# Mutational analysis of a nanobody designed against initiation factor IF-1

The target was translation initiation factor IF-1 from *Mycoplasmopsis synoviae*.

Target sequence: MAKDAIKLRAKVLEAYSMDDYLVELENKQQIKAKISGKMRVNRIRILPGDLVDVELSSYDLTKGRITYRHK

Starting nanobody, numbered sequentially along the chain: QVQLVESGGALVQPGGSLRLSCAASGFTSSILEMRWYRQAPGKEREWVAAIIVKGGKTTYEDSVKGRFTISRDDARNTVYLQMNSLKPEDTAVYYCAAIAVRREPGTDLYTLTDHWGQGTQVTVSS

Predicted structure:
């Protein structure tokens, strides 16, 4: 794990844009998450209801980065 | 497991000060963030302040900014809420909460877990 990154599972609740989403963590906390650059380049489509992996910084638990979409 | 015990709640006059404490025990190294919430009679529980363990960044709800200060004593695994210039509308049960991580066995995934204290009563009254 990167020094300050925490990988979590989350469910997508809303899409704010092509890059920005509201996700719900397993503890029901809702955070804003931005799609990773790799996923954006590969044009991965994310919809409400999708299960994703999100990386959070241990320095800021209010924002995350979506790194994977599960089928 | 993480366990939290609040203390310091009391009856104080308007304009007074009070310091709440929240002692954490158990798997305290797993704690990422500690928070104070409050719940006034007839209202929903609301967030008051938070401190991130790594780096010590603090945040506050608007109505308490400048009056309340959250701080942490790393050596004692204790978080404090210093409340100054208290007002009747600050009357509530104050709850300490911790956000901790737990690794999912057999994976590289983590889960955030919420831990709550039992609360301590603060009453601001003439």
């Amino acid at each position: 794990m990167a020094k300050d990154a925490i990988k979590l599972r989350a469910k997508v609740l809303e899409a704010y844009s092509m890059d920005d989403y509201l996700v719900e963590l397993e503890n029901k906390q809702q955070i804003k998450a931005k799609i990773s650059g790799k996923m954006r380049v590969n044009r991965i489509r994310i919809l409400p209801g999708d299960l994703v992996d999100v990386e959070l910084s241990s320095y800021d638990l209010t924002k995350g980065r979506i790194t994977y979409r599960h089928k | 497991q993480v366990q939290l015990v609040e203390s310091g709640g009391a009856l104080v006059q308007p304009g007074g000060s009070l310091r709440l404490s929240c002692a954490a025990s158990g798997f305290t190294s797993s704690i990422l963030e500690m928070r104070w919430y409050r719940q006034a009679p007839g209202k929903e529980r609301e967030w008051v302040a938070a401190i991130i363990v790594k780096g010590g960044k603090t945040t506050y709800e608007d109505s308490v900014k400048g009056r309340f200060t959250i701080s942490r004593d790393d050596a004692r695994n204790t978080v404090y809420l210093q409340m100054n210039s208290l007002k009747p509308e600050d009357t509530a049960v104050y709850y300490c909460a911790a956000i901790a991580v737990r690794r999912e066995p057999g994976t590289d995934l983590y889960t955030l877990t919420d831990h709550w204290g039992q609360g301590t009563q603060v009453t601001v009254s003439s």

All structures and outcomes described here were computed by a predictive model, and binding was never measured.

## 1. V101I

The first candidate, carrying V101I in CDR3, ranked about level with the starting nanobody, which remained the working design. V101 had rested against the target's I6, whereas isoleucine found no consistent partner. Elsewhere, the binder's I52 gained a contact with target D60, and its E104 no longer lay near target E26. The extra methylene group brought no net benefit.

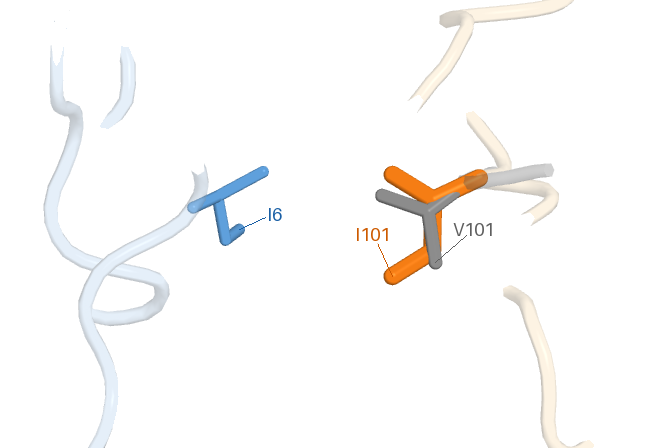
V101I beside target I6, with the old side chain in gray, the new one in orange and the target residue in blue. Dashes in these pictures mark polar contacts in a single prediction; some don't hold up in repeat predictions, and the text doesn't count them.

## 2. I52N and L109R

Combining I52N in CDR2 with L109R in CDR3 gave a candidate that ranked slightly higher and became the working design. N52 kept the isoleucine's contact with target Y59 and added hydrogen bonds to the backbone of S58 and Y59, which a hydrocarbon side chain cannot form. R109 still lay against target K7 and L8 and also reached R9, bringing two positive charges together. The hydrogen bonds seemed the likelier source of the gain, although this candidate alone could not separate the mutations.

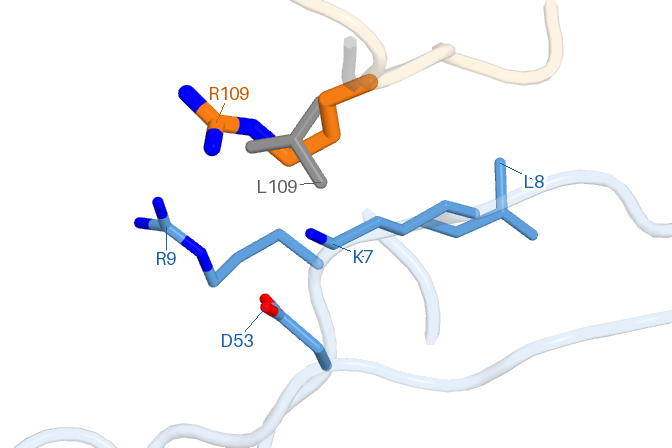
L109R with target residues K7, L8, R9 and D53.

## 3. E33M and N52Y

With E33M in CDR1 and N52Y in CDR2, predicted binding was essentially unchanged, and neither mutation was kept. M33 touched target L61 as the glutamate had. Y52 gave up the hydrogen bonds to the target backbone at S58 and Y59, but spread across Y59, D60 and L61 and bonded to the backbone of L61. One set of interactions with this loop may have compensated for the other.

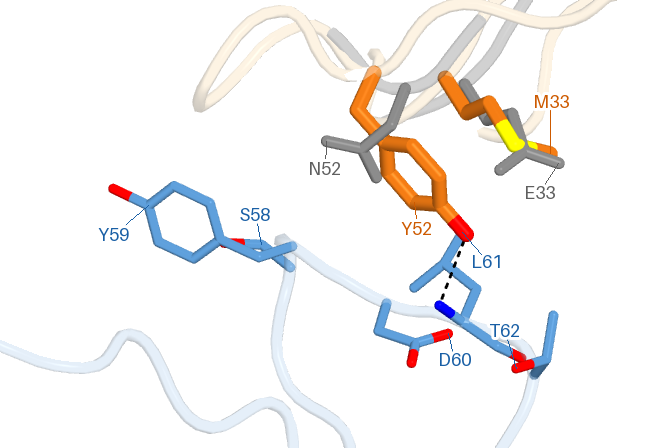
N52Y and E33M with the target segment from S58 to T62.

## 4. R109L

The reversion R109L ranked about the same as the working design, so arginine stayed. Leucine retained the contacts with target K7 and L8, losing both the packing and the charge opposition at R9. The binder's T111 and D114 also lost their hydrogen bonds to target E26 and N27. Because this candidate differed from the start only by I52N, it suggested that the asparagine accounted for the earlier slight gain.

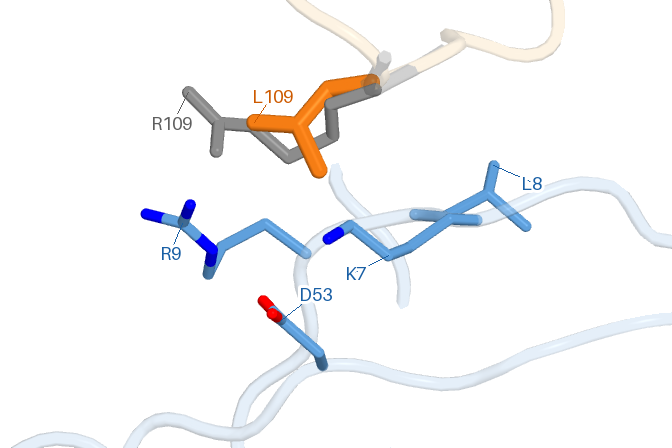
R109L with target residues K7, L8, R9 and D53.

## 5. E33D

Shortening the CDR1 acid through E33D made no appreciable difference to the ranking, and the mutation was set aside. Aspartate still reached target L61, while the binder's K54 exchanged its salt bridge with target D4 for a hydrogen bond to S58. Glutamate, methionine and aspartate had all contacted L61, which implied some tolerance of both length and charge at position 33.

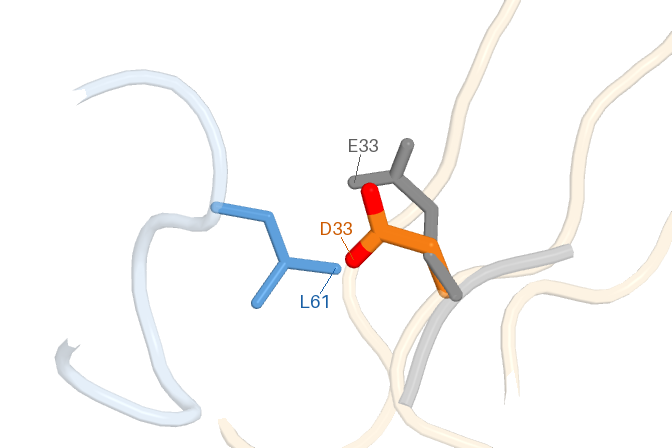
E33D beside target L61.

## 6. D108Q and R109Q

The CDR3 pair D108Q and R109Q was predicted to bind about as well as the working design and was not adopted. Q108 lost the aspartate's salt bridge to target K7 and only grazed that residue. Q109 lay against target K7 and R9 without the arginine's charge and formed a hydrogen bond to the K7 backbone. The loss of an attraction may have been balanced by the new bond and the removal of a repulsion.

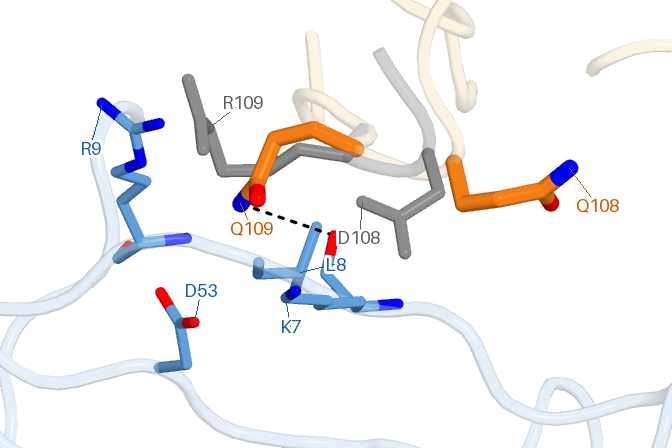
R109Q and D108Q with target residues K7, L8, R9 and D53.

## 7. G55F and T111Y

A candidate with G55F in CDR2 and T111Y in CDR3 ranked far lower and was discarded. Where glycine had scarcely met target Y59, phenylalanine contacted M1, S58 and Y59. However, the binder's N52 and K54 lost their packing against Y59, and its I99 lost contact with target L61. Y111 also forfeited the threonine's hydrogen bond to target E26. The large rings may have displaced established contacts, but the penalty could not be assigned to either one.

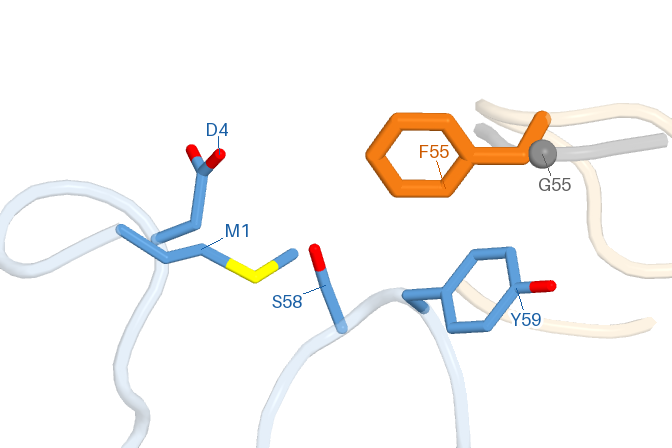
G55F with target residues M1, D4, S58 and Y59.

## 8. E104R

The charge reversal E104R in CDR3 was expected to give a weaker binder and was not retained. E104 had sat near the similarly charged target E26, and arginine turned that pairing into a salt bridge. Meanwhile, the binder's R109 exchanged its packing against target R9 for a contact with D53. An apparently favorable ion pair thus accompanied a lower rank, which the contacts did not readily explain.

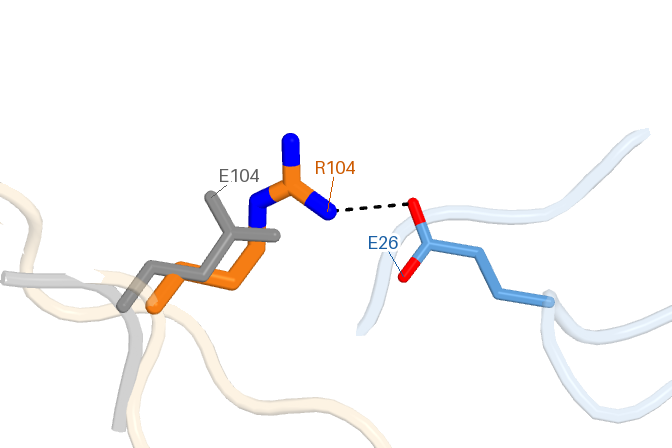
E104R beside target E26.

## 9. E104D and T111S

Two conservative CDR3 mutations, E104D and T111S, left the ranking much as it was, and the working design stood. D104 still placed a negative charge near target E26, and S111 preserved the hydrogen bond to that residue. Serine shares threonine's hydroxyl but lacks its methyl group, so the result was consistent with the hydroxyl being the useful feature at position 111.

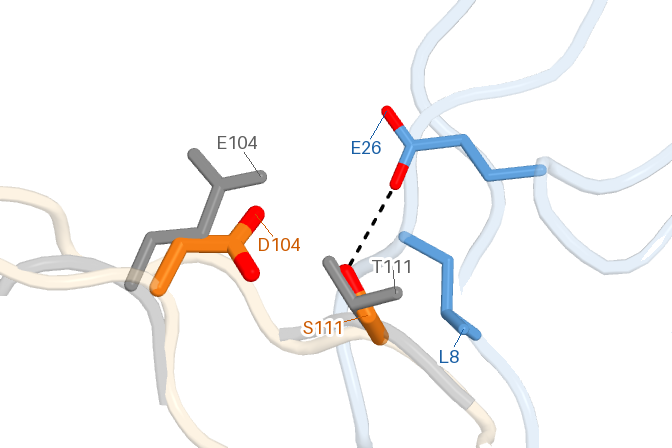
T111S and E104D with target residues L8 and E26.

## 10. L32M

The CDR1 mutation L32M had little effect on predicted binding and was not carried forward. Leucine had bridged the target's hydrophobic I6 and L61, whereas the more flexible methionine lay against S58. The binder's E33 and I99 also lost contact with L61. New interactions, a hydrogen bond from binder R35 to target Q29 and packing of binder V101 against I6, may have offset these losses.

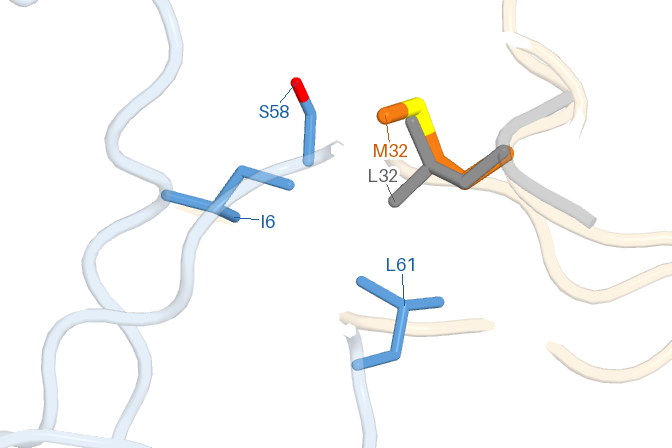
L32M with target residues I6, S58 and L61.

## 11. R35E and R109D

Introducing R35E in CDR1 together with R109D in CDR3 produced a candidate predicted to bind far worse, and both mutations were dropped. R35 had been in marginal contact with target Q29, and R109 had lain along target K7, L8 and R9. The mutant could not be placed reliably on the target, so it offered no new contacts to interpret. Although an acid might have seemed suited to K7 and R9, the double charge reversal was not tolerated, and the share of each mutation remained unknown.

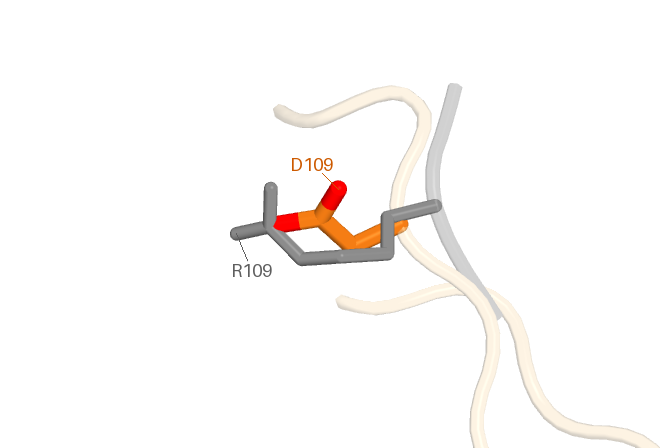
R109D, with the old binder superimposed on the new pose and no target residue near enough to be drawn.

## 12. E104Y

The candidate bearing E104Y ranked higher and became the working design. Tyrosine replaced the like-charge pairing with a hydrogen bond to target E26. The binder's R109 also gained a salt bridge to E26, and its V101 took over from L32 in contacting target I6. Relief of repulsion was probably not the whole explanation, since arginine at position 104 had removed it too. A neutral, aromatic hydrogen-bond donor appeared to suit this site better than either charge.

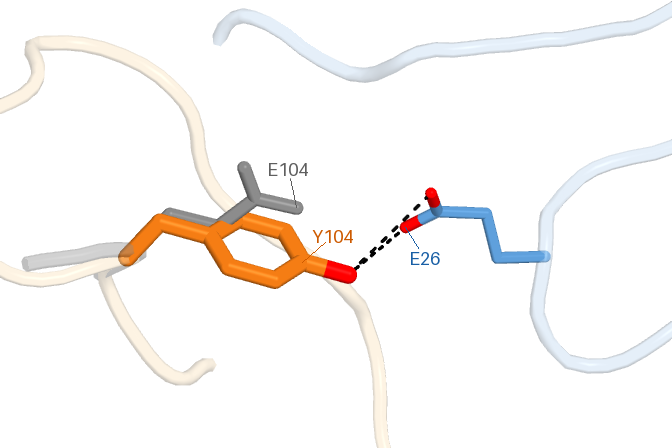
E104Y beside target E26.

## 13. L112F

With L112F in CDR3, the nanobody was expected to be a far weaker binder, so leucine was kept. Phenylalanine maintained the contacts with target L8 and N27 and extended to L25. Elsewhere, however, the binder lost the hydrogen bond from Y104 to target E26, along with the packing of I99 against target L61 and of R109 against target R9. The ring may have been too bulky to fit beside L8 without shifting the rest of CDR3.

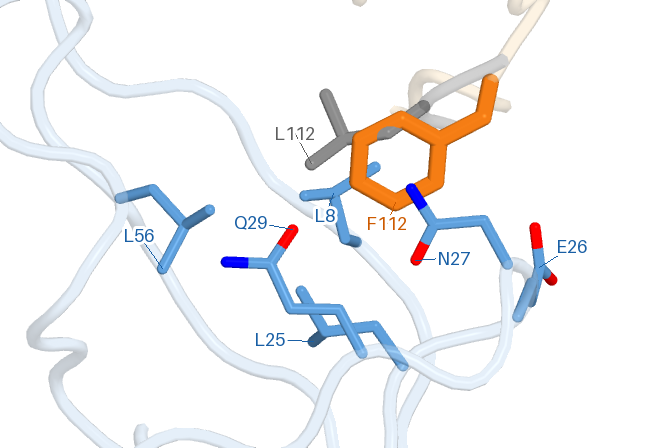
L112F with target residues L8, L25, E26, N27, Q29 and L56.

## 14. R109L

Made in the presence of Y104, R109L was predicted to bind better and entered the working design. Arginine had formed a salt bridge with target E26 but lay against the positively charged R9. Leucine surrendered the bridge and settled along target K7, L8 and R9, where it could plausibly meet the nonpolar parts of the strand without repulsion. The same mutation had been neutral in candidate 4, so its value appeared to depend on the residue at position 104.

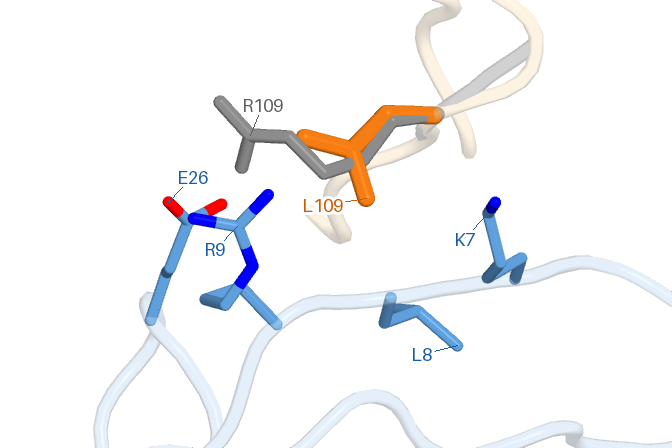
R109L with target residues K7, L8, R9 and E26.

## 15. N52S and Y110I

Pairing N52S in CDR2 with Y110I in CDR3 sent the candidate far lower in the ranking, and neither mutation was retained. N52 had bonded to the target backbone at S58 and Y59. Y110 had packed against target K3 and I6 while forming a main-chain hydrogen bond with K7. No dependable binding orientation emerged for the mutant. Serine may have been too short, or isoleucine a poor substitute for the ring, but these possibilities could not be distinguished.

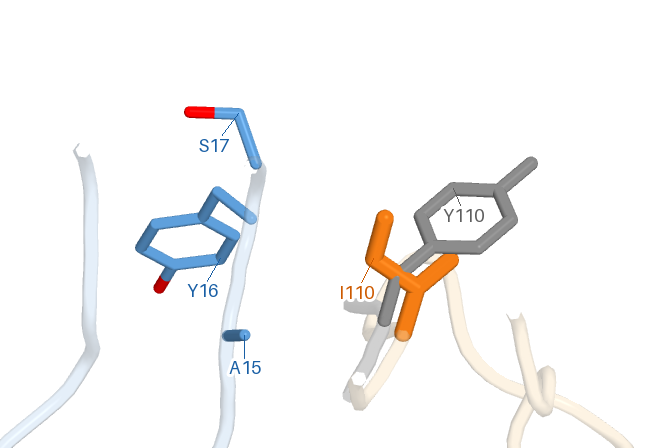
Y110I, with the old binder superimposed on the new pose and target residues A15, Y16 and S17 drawn.

## 16. D108W

The CDR3 mutation D108W ranked lower, leaving the working design unaltered. Tryptophan abolished the salt bridge to target K7 and made only glancing contact in return, while the binder's R35 lost its hydrogen bond to target Q29. Candidate 6 had lost the same bridge without a net penalty. Either its accompanying mutation had compensated, or a bulky indole was harder to accommodate here than glutamine.

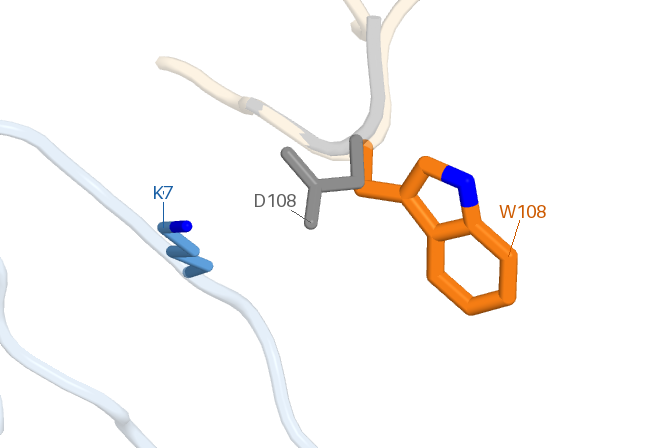
D108W beside target K7.

## The final design and what the target favors

Candidate 14 was the best design overall and ranked far higher than the start. It differed only by I52N and E104Y, since position 109 had returned to leucine, and its interface was predicted with confidence.

Final sequence: QVQLVESGGALVQPGGSLRLSCAASGFTSSILEMRWYRQAPGKEREWVAAINVKGGKTTYEDSVKGRFTISRDDARNTVYLQMNSLKPEDTAVYYCAAIAVRRYPGTDLYTLTDHWGQGTQVTVSS

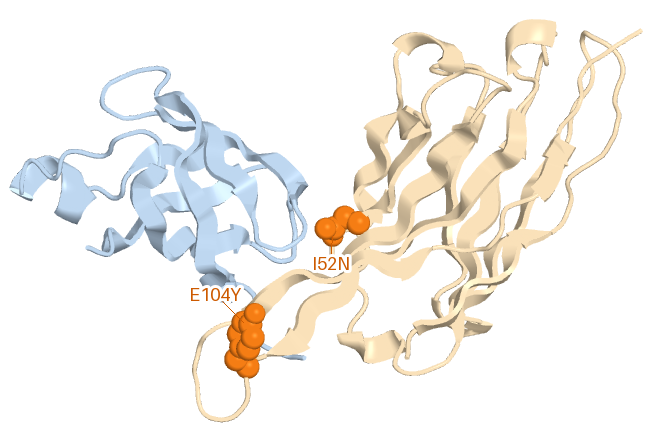
The final complex, with the target in pale blue, the binder in pale orange and the side chains introduced by I52N and E104Y as orange spheres.

The predictions favored a CDR3 lying along the target strand from I6 to R9. Binder Y110 supplied an aromatic ring against I6 and a backbone hydrogen bond to K7, while V101, L109 and L112 provided aliphatic packing and D108 paired with K7. At the target's E26 and N27, the favored interactions were hydrogen bonds, made by a neutral tyrosine at binder position 104, a small hydroxyl residue at 111 and aspartate at 114. Binder R35 added another to target Q29.

At the target loop from S58 to L61, the predictions favored a side chain at binder position 52 that could bond to the backbone, as asparagine did. Binder K54 lay against this loop and paired with target D4, while L32, E33 and I99 gathered around L61, with some latitude at positions 32 and 33.

The predictions argued against arginine at binder position 104, tryptophan at 108 and phenylalanine at 112. They also strongly disfavored G55F with T111Y, R35E with R109D, and N52S with Y110I, each tested only as a pair. Added contacts or a new salt bridge did not by themselves raise the rank, and a mutation was best judged by its effect on the whole interface.